An antibody Fv against the bacterial UPF0235 protein FSW04_07975

The target, UPF0235 protein FSW04_07975, had this sequence: MADLRVRLTPRGGRDAIGGWRDGVLQVRVAAPPVDGQANAALCRLLAKVVGVAPSRVTVVRGQGAREKVVRVDGLRAADVHERLPPG

The starting antibody Fv had these heavy and light variable domains: VH: QVQLVQSGSELKKPGASVRISCKASGYTTTELLMNWVRQAPGQGLEWMGWIALDTGETTYAQAFTGRFVFSLDTSVNTAYLQINSLEAGDTAVYYCARSWPFQLSILQYWGQGTLVTVSS VL: QSALTQPPSASGSPGQSVTISCTGTSSVNLGSKPVSWYQQHPGSAPKLIIYEDSKRPSGVPDRFSGSKSGNTASLTVSGLQAEDEADYYCSSLYDDTTVVFGGGTKLTVL

The site on the target took in a strand (Ile17 to Trp20), a helix bearing Lys48, Val49 and Val50, and the C-terminal stretch from Glu82 to Gly87. At the start, the antibody's first heavy loop, CDR-H1, lay against the helix, while CDR-H3 reached the strand and the tail. The heavy N-terminus met target Glu82, and the light framework met the tail's tip. Residues are numbered sequentially along each chain, not by an antibody scheme, and heavy or light always denotes the binder.

Every structure and binding outcome here was an in silico prediction, with nothing measured. Each mutant was made from the running best and compared with it.

1. We began with heavy p.Tyr27Lys/p.Tyr109Glu. Tyr27, in CDR-H1, had hydrogen-bonded to the backbone of target Lys48 and packed against Val49, Val50, Gly51 and Arg83. Tyr109, in CDR-H3, had bonded to the target's Glu82 backbone. Predicted binding was sharply reduced, and no reliable complex emerged. Both new charges probably sat badly, each near a like-charged target residue, and neither could replace a ring.

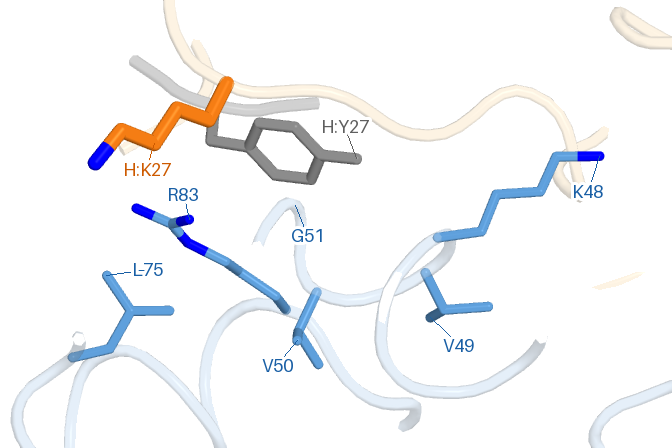
Heavy p.Tyr27Lys beside target Lys48 to Gly51 and Arg83, with the old side chain gray, the new one orange and target residues blue. Here and below, any dashes link polar atoms that lie close in one sampled model; the text follows the consensus of the predictions, so the two can differ.

2. Next came heavy p.Glu31Tyr/p.Leu33Glu/p.Ser105Ala. Only Glu31, in CDR-H1, had made steady contact, a salt bridge to target Lys48. The mutant underperformed in silico. Tyr31 packed against target Leu45 and Val49, and heavy Asp54 took over the bridge, but heavy Phe102 lost target Gly19 and Pro85. The new packing may not have repaid that loss.

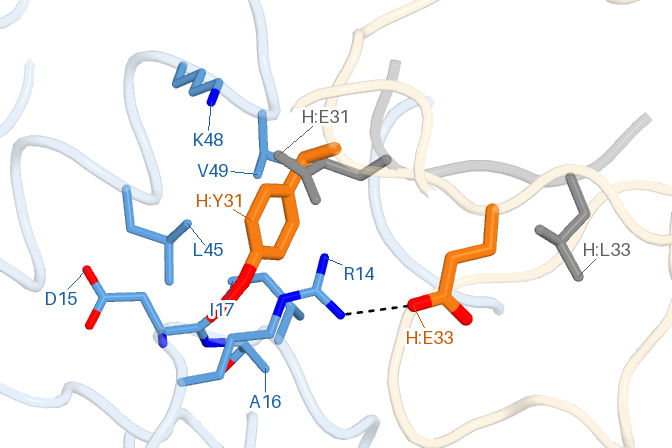
Heavy p.Glu31Tyr/p.Leu33Glu near target Ile17, Leu45, Lys48 and Val49.

3. Heavy p.Glu31His/p.Leu32Ala changed the same bridging glutamate and a neighbor with no lasting contact. The pair was predicted to be harmless, though no gain, and was set aside. His31 packed against target Ala16, Ile17 and Val49 and bonded to the Ile17 backbone, while heavy Phe102 shifted toward target Ala16. New contacts apparently could offset the missing salt bridge.

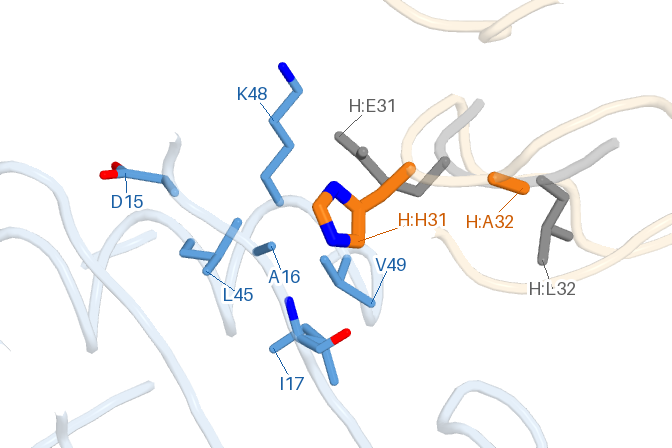
Heavy p.Glu31His/p.Leu32Ala near target Ala16, Ile17, Lys48 and Val49.

4. In heavy p.Tyr27Ser/p.Gln103Tyr, the substitutions fell on the ring at the end of the target helix and on a CDR-H3 glutamine that had grazed target Pro85 and Pro86. The mutant underperformed badly in silico and could not be placed with confidence. Serine kept a hydroxyl but presumably lacked tyrosine's reach and packing surface.

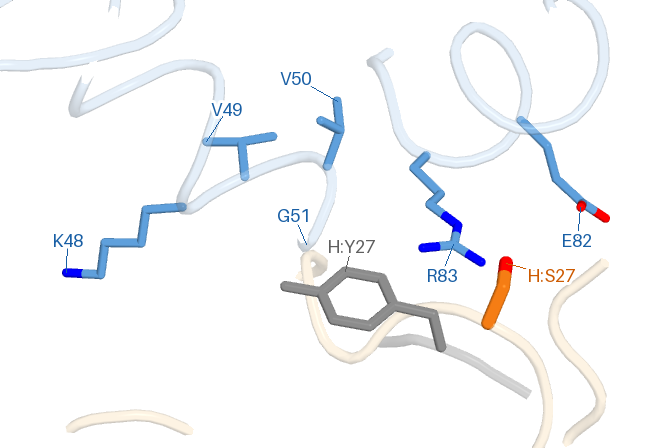
Heavy p.Tyr27Ser, overlaid on the earlier pose, beside target Lys48 to Gly51 and Arg83.

5. Heavy p.Tyr27Asp/p.Gln103Met revisited those positions, one nestled against target Val49 to Gly51, the other skimming the tail's prolines. Predicted binding again fell steeply, with no dependable pose. Aspartate might have suited target Lys48 or Arg83, yet this patch seemed to need bulk more than charge, although Met103 could have shared the blame.

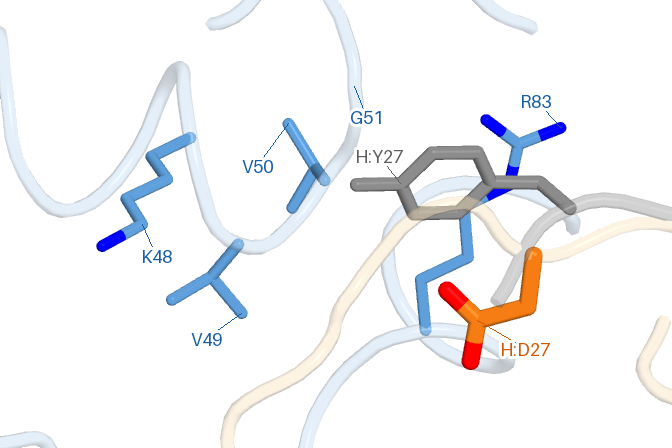
Heavy p.Tyr27Asp, overlaid on the earlier pose, near target Lys48, Val50 and Arg83.

6. Heavy p.Thr55Asp/p.Glu57Lys/p.Gln108Asp altered two CDR-H2 residues without steady contacts and Gln108, which had packed on target Pro86 from CDR-H3. Together they were predicted to be harmful. Asp108, one carbon shorter, only brushed the proline, a plausible cost. Heavy Tyr27 also lost target Gly51 and moved its backbone bond from Lys48 to Val49.

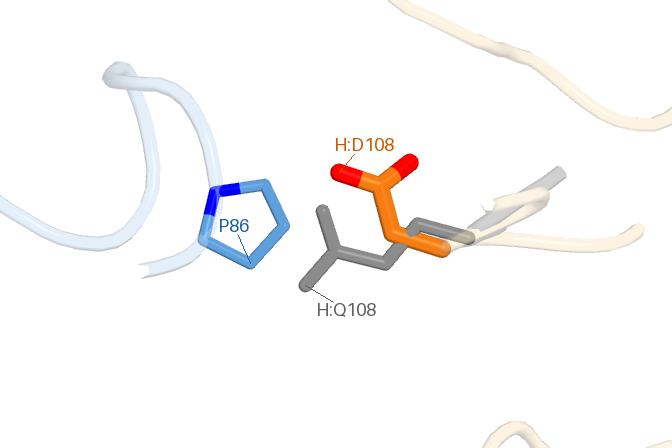
Heavy p.Gln108Asp beside target Pro86.

7. Heavy p.Tyr27Lys/p.Phe102Ile came with light p.Tyr51Gly. Besides Tyr27 on the helix, this involved Phe102, which had covered target Ile17, Gly18, Gly19 and Pro85, and light framework Tyr51, which had packed on target Pro86 and bonded to the Gly87 backbone. The set was predicted to be very harmful, leaving no credible pose. Stripping three rings probably removed too much packing.

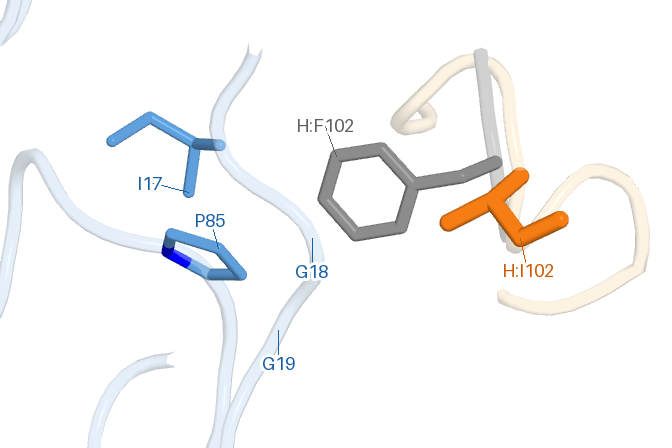
Heavy p.Phe102Ile, overlaid on the earlier pose, against target Ile17 to Gly19 and Pro85.

8. Heavy p.Asp54Gly/p.Gln108Glu came with light p.Pro57Leu. Gln108 had rested on target Pro86, while heavy Asp54 and light Pro57, in their chains' second loops, had no regular partners. The mutant outperformed in silico and became the running best. Glu108, as long as glutamine, kept its packing, and light Leu57 now reached Pro86 too. A fuller nonpolar cradle may have helped, though no substitution was tested alone. Heavy Tyr27 shifted as in mutant 6, so that shift was an unlikely explanation.

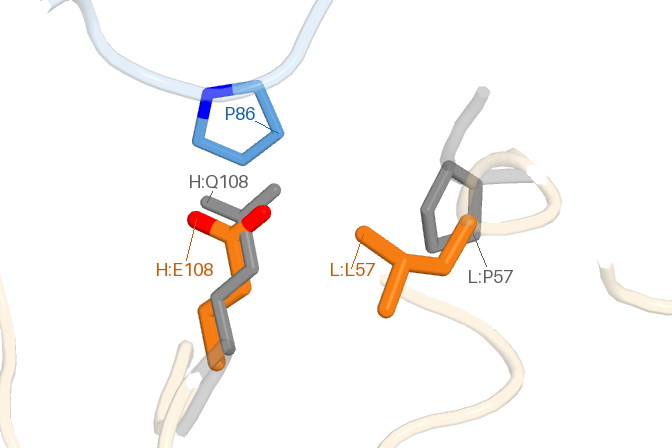
Heavy p.Gln108Glu and light p.Pro57Leu around target Pro86.

9. We then saw heavy p.Glu31Asp/p.Ile106Val with light p.Glu52Pro. Glu31 had bridged to target Lys48 and packed on Val49; heavy Ile106 and light Glu52 had just skimmed target Pro86 and Trp20, respectively. Predicted binding was reduced. The shorter Asp31 lost the bridge with little in exchange, and light Tyr51 let go of the target's tail, perhaps disturbed by the proline next door. New contacts from heavy Gln103 to target Pro86 apparently did not compensate.

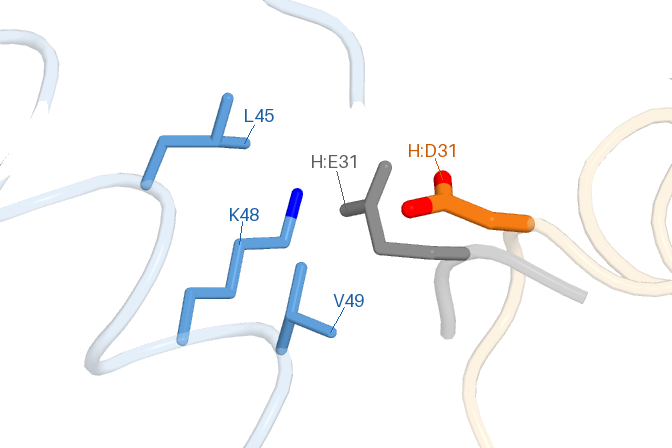
Heavy p.Glu31Asp near target Leu45, Lys48 and Val49.

10. Heavy p.Glu31Pro/p.Phe102Tyr/p.Tyr109Asp changed a partner of target Lys48, the ring on target Gly18, and a tyrosine now only grazing target Glu82. This mutant underperformed severely in silico, and its placement was uncertain. Proline might have distorted CDR-H1, or Asp109 repelled Glu82, but the effects could not be separated.

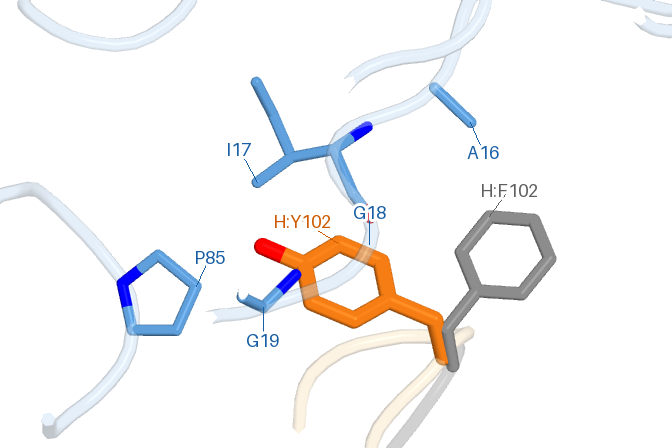
Heavy p.Phe102Tyr, overlaid on the earlier pose, near target Ile17 to Gly19 and Pro85.

11. Heavy p.Thr55Asp/p.Leu104Pro involved CDR-H2 and CDR-H3 residues that had no steady hold on the target. The pair was predicted to be helpful and was carried forward. Neither new residue made steady contact either, although heavy Tyr27 gained a bond to the target's Val50 backbone. Proline may have stiffened CDR-H3, but the contacts did not establish a cause.

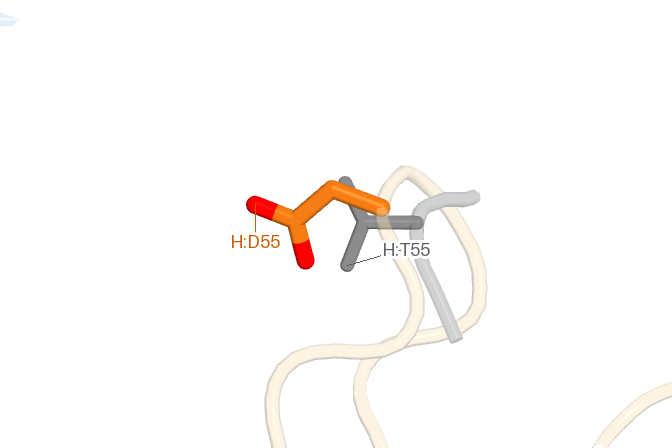
Heavy p.Thr55Asp, with no target residue close enough to be drawn.

12. Heavy p.Thr30Asp was paired with light p.Asp95Asn. Thr30, in CDR-H1, had brushed target Lys48, and Asp95, in CDR-L3, had lacked a steady partner. Predicted binding was greatly reduced, with no trustworthy complex to inspect. The earlier contacts offered no explanation.

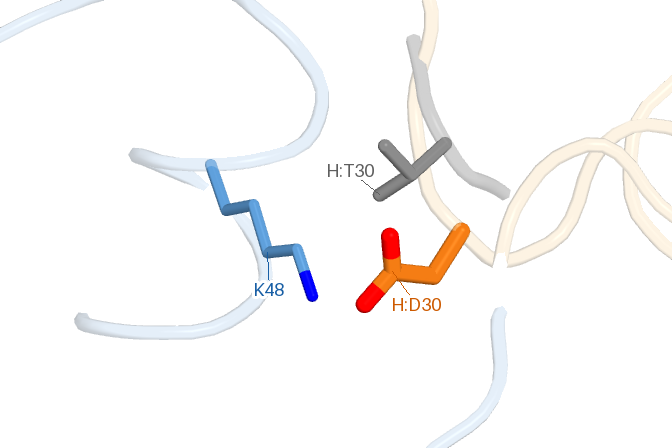
Heavy p.Thr30Asp, overlaid on the earlier pose, beside target Lys48.

13. Heavy p.Phe102Tyr/p.Tyr109Phe came with light p.Tyr51Arg. These rings had, respectively, covered target Gly18, Gly19 and Pro85, grazed Glu82, and held Pro86 and Gly87. The mutant underperformed in silico. Tyr102 kept the same contacts, but Phe109 had none that lasted. Light Arg51 still packed on target Pro86 and bonded to its backbone instead of Gly87's, while light Leu57 lost touch. A rearranged grip on the tail was a possible cause.

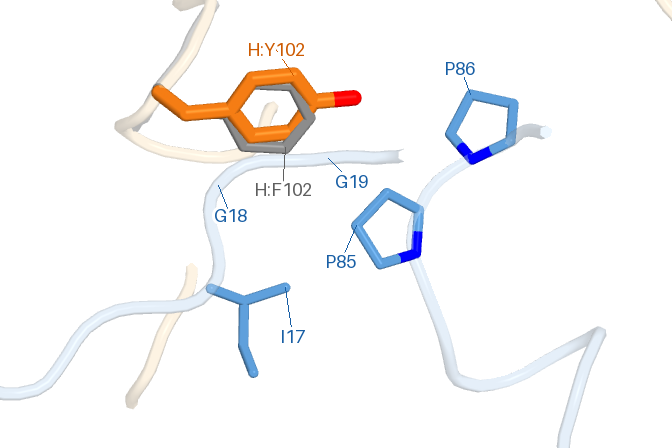
Heavy p.Phe102Tyr against target Gly18, Gly19 and Pro85.

14. Heavy p.Thr28Val/p.Thr30Asp/p.Phe102Tyr altered a threonine without steady contact, another brushing target Lys48, and the ring over the target's glycines. Predicted binding was improved, giving a new running best. Asp30 formed a salt bridge with Lys48, the likeliest gain, while Tyr102 kept its packing and Val28 stayed clear. This came despite heavy Tyr27 losing its bonds to target Val49 and Val50, and light Leu57 leaving Pro86. Asp30 and Tyr102 had both appeared in poorer mutants, so their context evidently mattered.

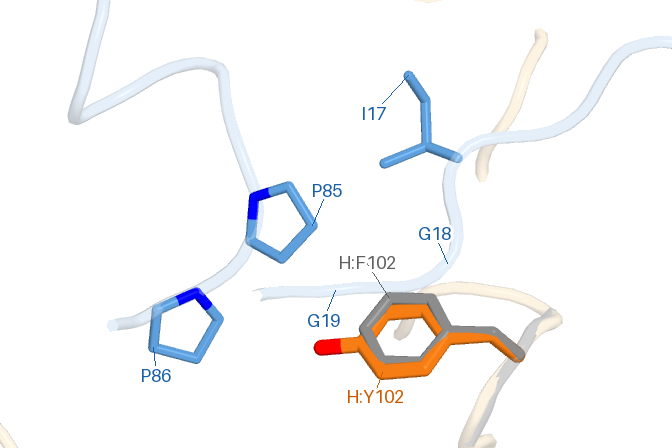
Heavy p.Phe102Tyr near target Ile17 to Gly19, Pro85 and Pro86.

15. Heavy p.Trp100Met/p.Tyr102Leu/p.Ile106Tyr lay wholly in CDR-H3. Trp100 had spanned target Ile17, Val49, Leu84 and Pro85, Tyr102 had covered the glycines and Pro85, and Ile106 had skimmed Pro86. The combination was predicted to be severely harmful and gave no convincing pose. Methionine and leucine were still hydrophobic, but probably could not mimic broad, flat rings.

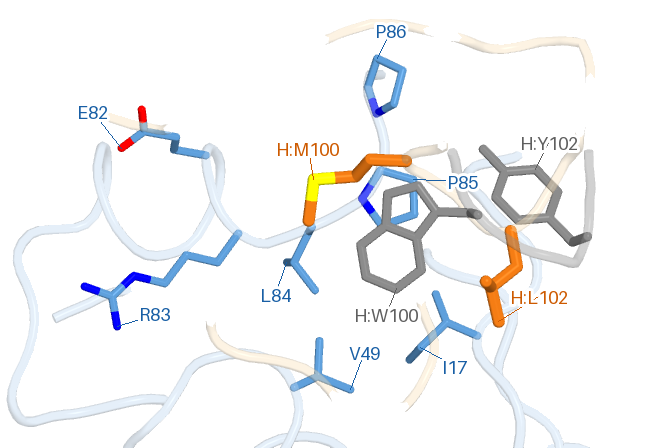
Heavy p.Trp100Met/p.Tyr102Leu, overlaid on the earlier pose, near target Ile17, Val49, Leu84 and Pro85.

16. In heavy p.Gly54Asp/p.Tyr102Phe/p.Glu108Leu, Gly54 had lacked steady contact, Tyr102 had lain on target Gly18, Gly19 and Pro85, and Glu108 had packed on Pro86. The mutant underperformed by a wide margin in silico. Phe102 kept those contacts, and Asp54 even gained a salt bridge to target Arg14, but Leu108 scarcely reached Pro86. Branched leucine may have fitted poorly, though the contacts hardly explained so large a drop.

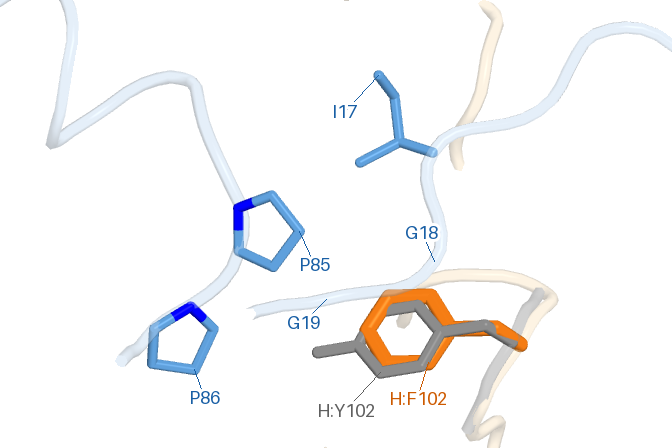
Heavy p.Tyr102Phe against target Gly18, Gly19 and Pro85.

17. Heavy p.Tyr27Asp/p.Thr29Arg came with light p.Lys55Tyr. Tyr27 had held target Lys48, Val50, Gly51 and Arg83, Thr29 had packed on Val49, and light Lys55 had grazed Trp20. Predicted binding was drastically reduced, and the pose became unreliable. Losing Tyr27 was again the main suspect, and Arg29 may have added crowding and positive charge near target Lys48.

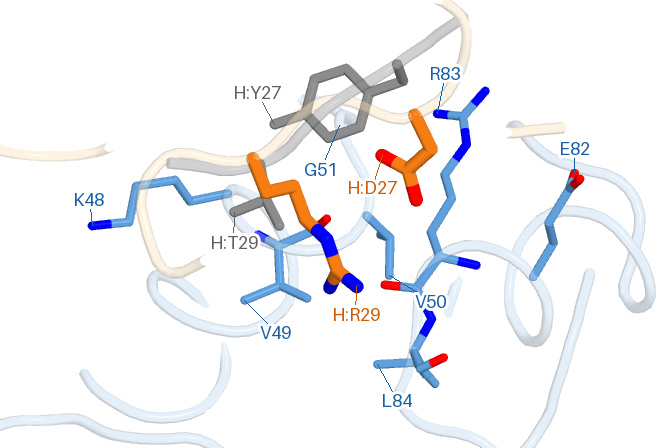
Heavy p.Tyr27Asp/p.Thr29Arg, overlaid on the earlier pose, near target Lys48 to Gly51 and Arg83.

18. Heavy p.Tyr102Phe/p.Glu108Asp changed the ring on the target's glycines and the glutamate on target Pro86. The pair was predicted to be harmful. Phe102 preserved the packing, but Asp108 made only glancing contact, as in mutant 6. Heavy Ile106 and light Leu57 picked up Pro86 without rescuing the result. Short reach at heavy 108 was the likelier cause, although the lost hydroxyl could have mattered.

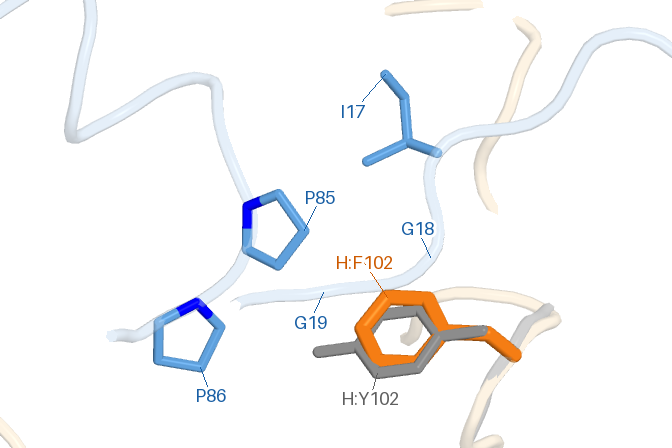
Heavy p.Tyr102Phe near target Gly18, Gly19, Pro85 and Pro86.

The overall best was mutant 14, which far outperformed the start in silico and had a confidently modelled interface. It carried heavy p.Thr28Val/p.Thr30Asp/p.Asp54Gly/p.Thr55Asp/p.Phe102Tyr/p.Leu104Pro/p.Gln108Glu and light p.Pro57Leu.

Its sequences were: VH: QVQLVQSGSELKKPGASVRISCKASGYVTDELLMNWVRQAPGQGLEWMGWIALGDGETTYAQAFTGRFVFSLDTSVNTAYLQINSLEAGDTAVYYCARSWPYQPSILEYWGQGTLVTVSS VL: QSALTQPPSASGSPGQSVTISCTGTSSVNLGSKPVSWYQQHPGSAPKLIIYEDSKRLSGVPDRFSGSKSGNTASLTVSGLQAEDEADYYCSSLYDDTTVVFGGGTKLTVL

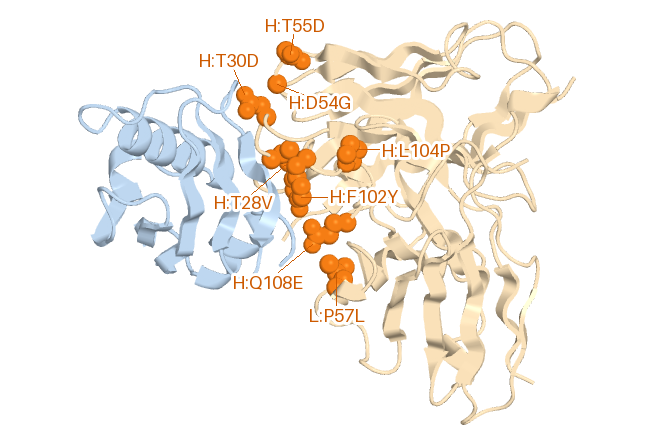
The final complex, with the target pale blue, the binder pale orange and side chains differing from the start as orange spheres.

So what did this target want? The predictions favored aromatic rings on its nonpolar and backbone surfaces: heavy Tyr27 at the helix end, heavy Trp100 across target Ile17, Val49, Leu84 and Pro85, and tyrosine or phenylalanine at heavy 102 over the glycines, which left room for a flat ring. At target Lys48 they favored acids, heavy Asp30 and Glu31, although histidine at 31 was tolerated. At the tail they favored light Tyr51 and a long, unbranched side chain such as glutamate at heavy 108. Heavy Thr29 packing on target Val49, and a backbone bond from heavy Val2 to target Glu82, completed the interface.

The predictions disfavored small or charged replacements for heavy Tyr27, aliphatic ones at heavy 100 and 102, aspartate or leucine at heavy 108, and acids at heavy 109, near target Glu82. Because substitutions always came in groups, each of these preferences remained an inference.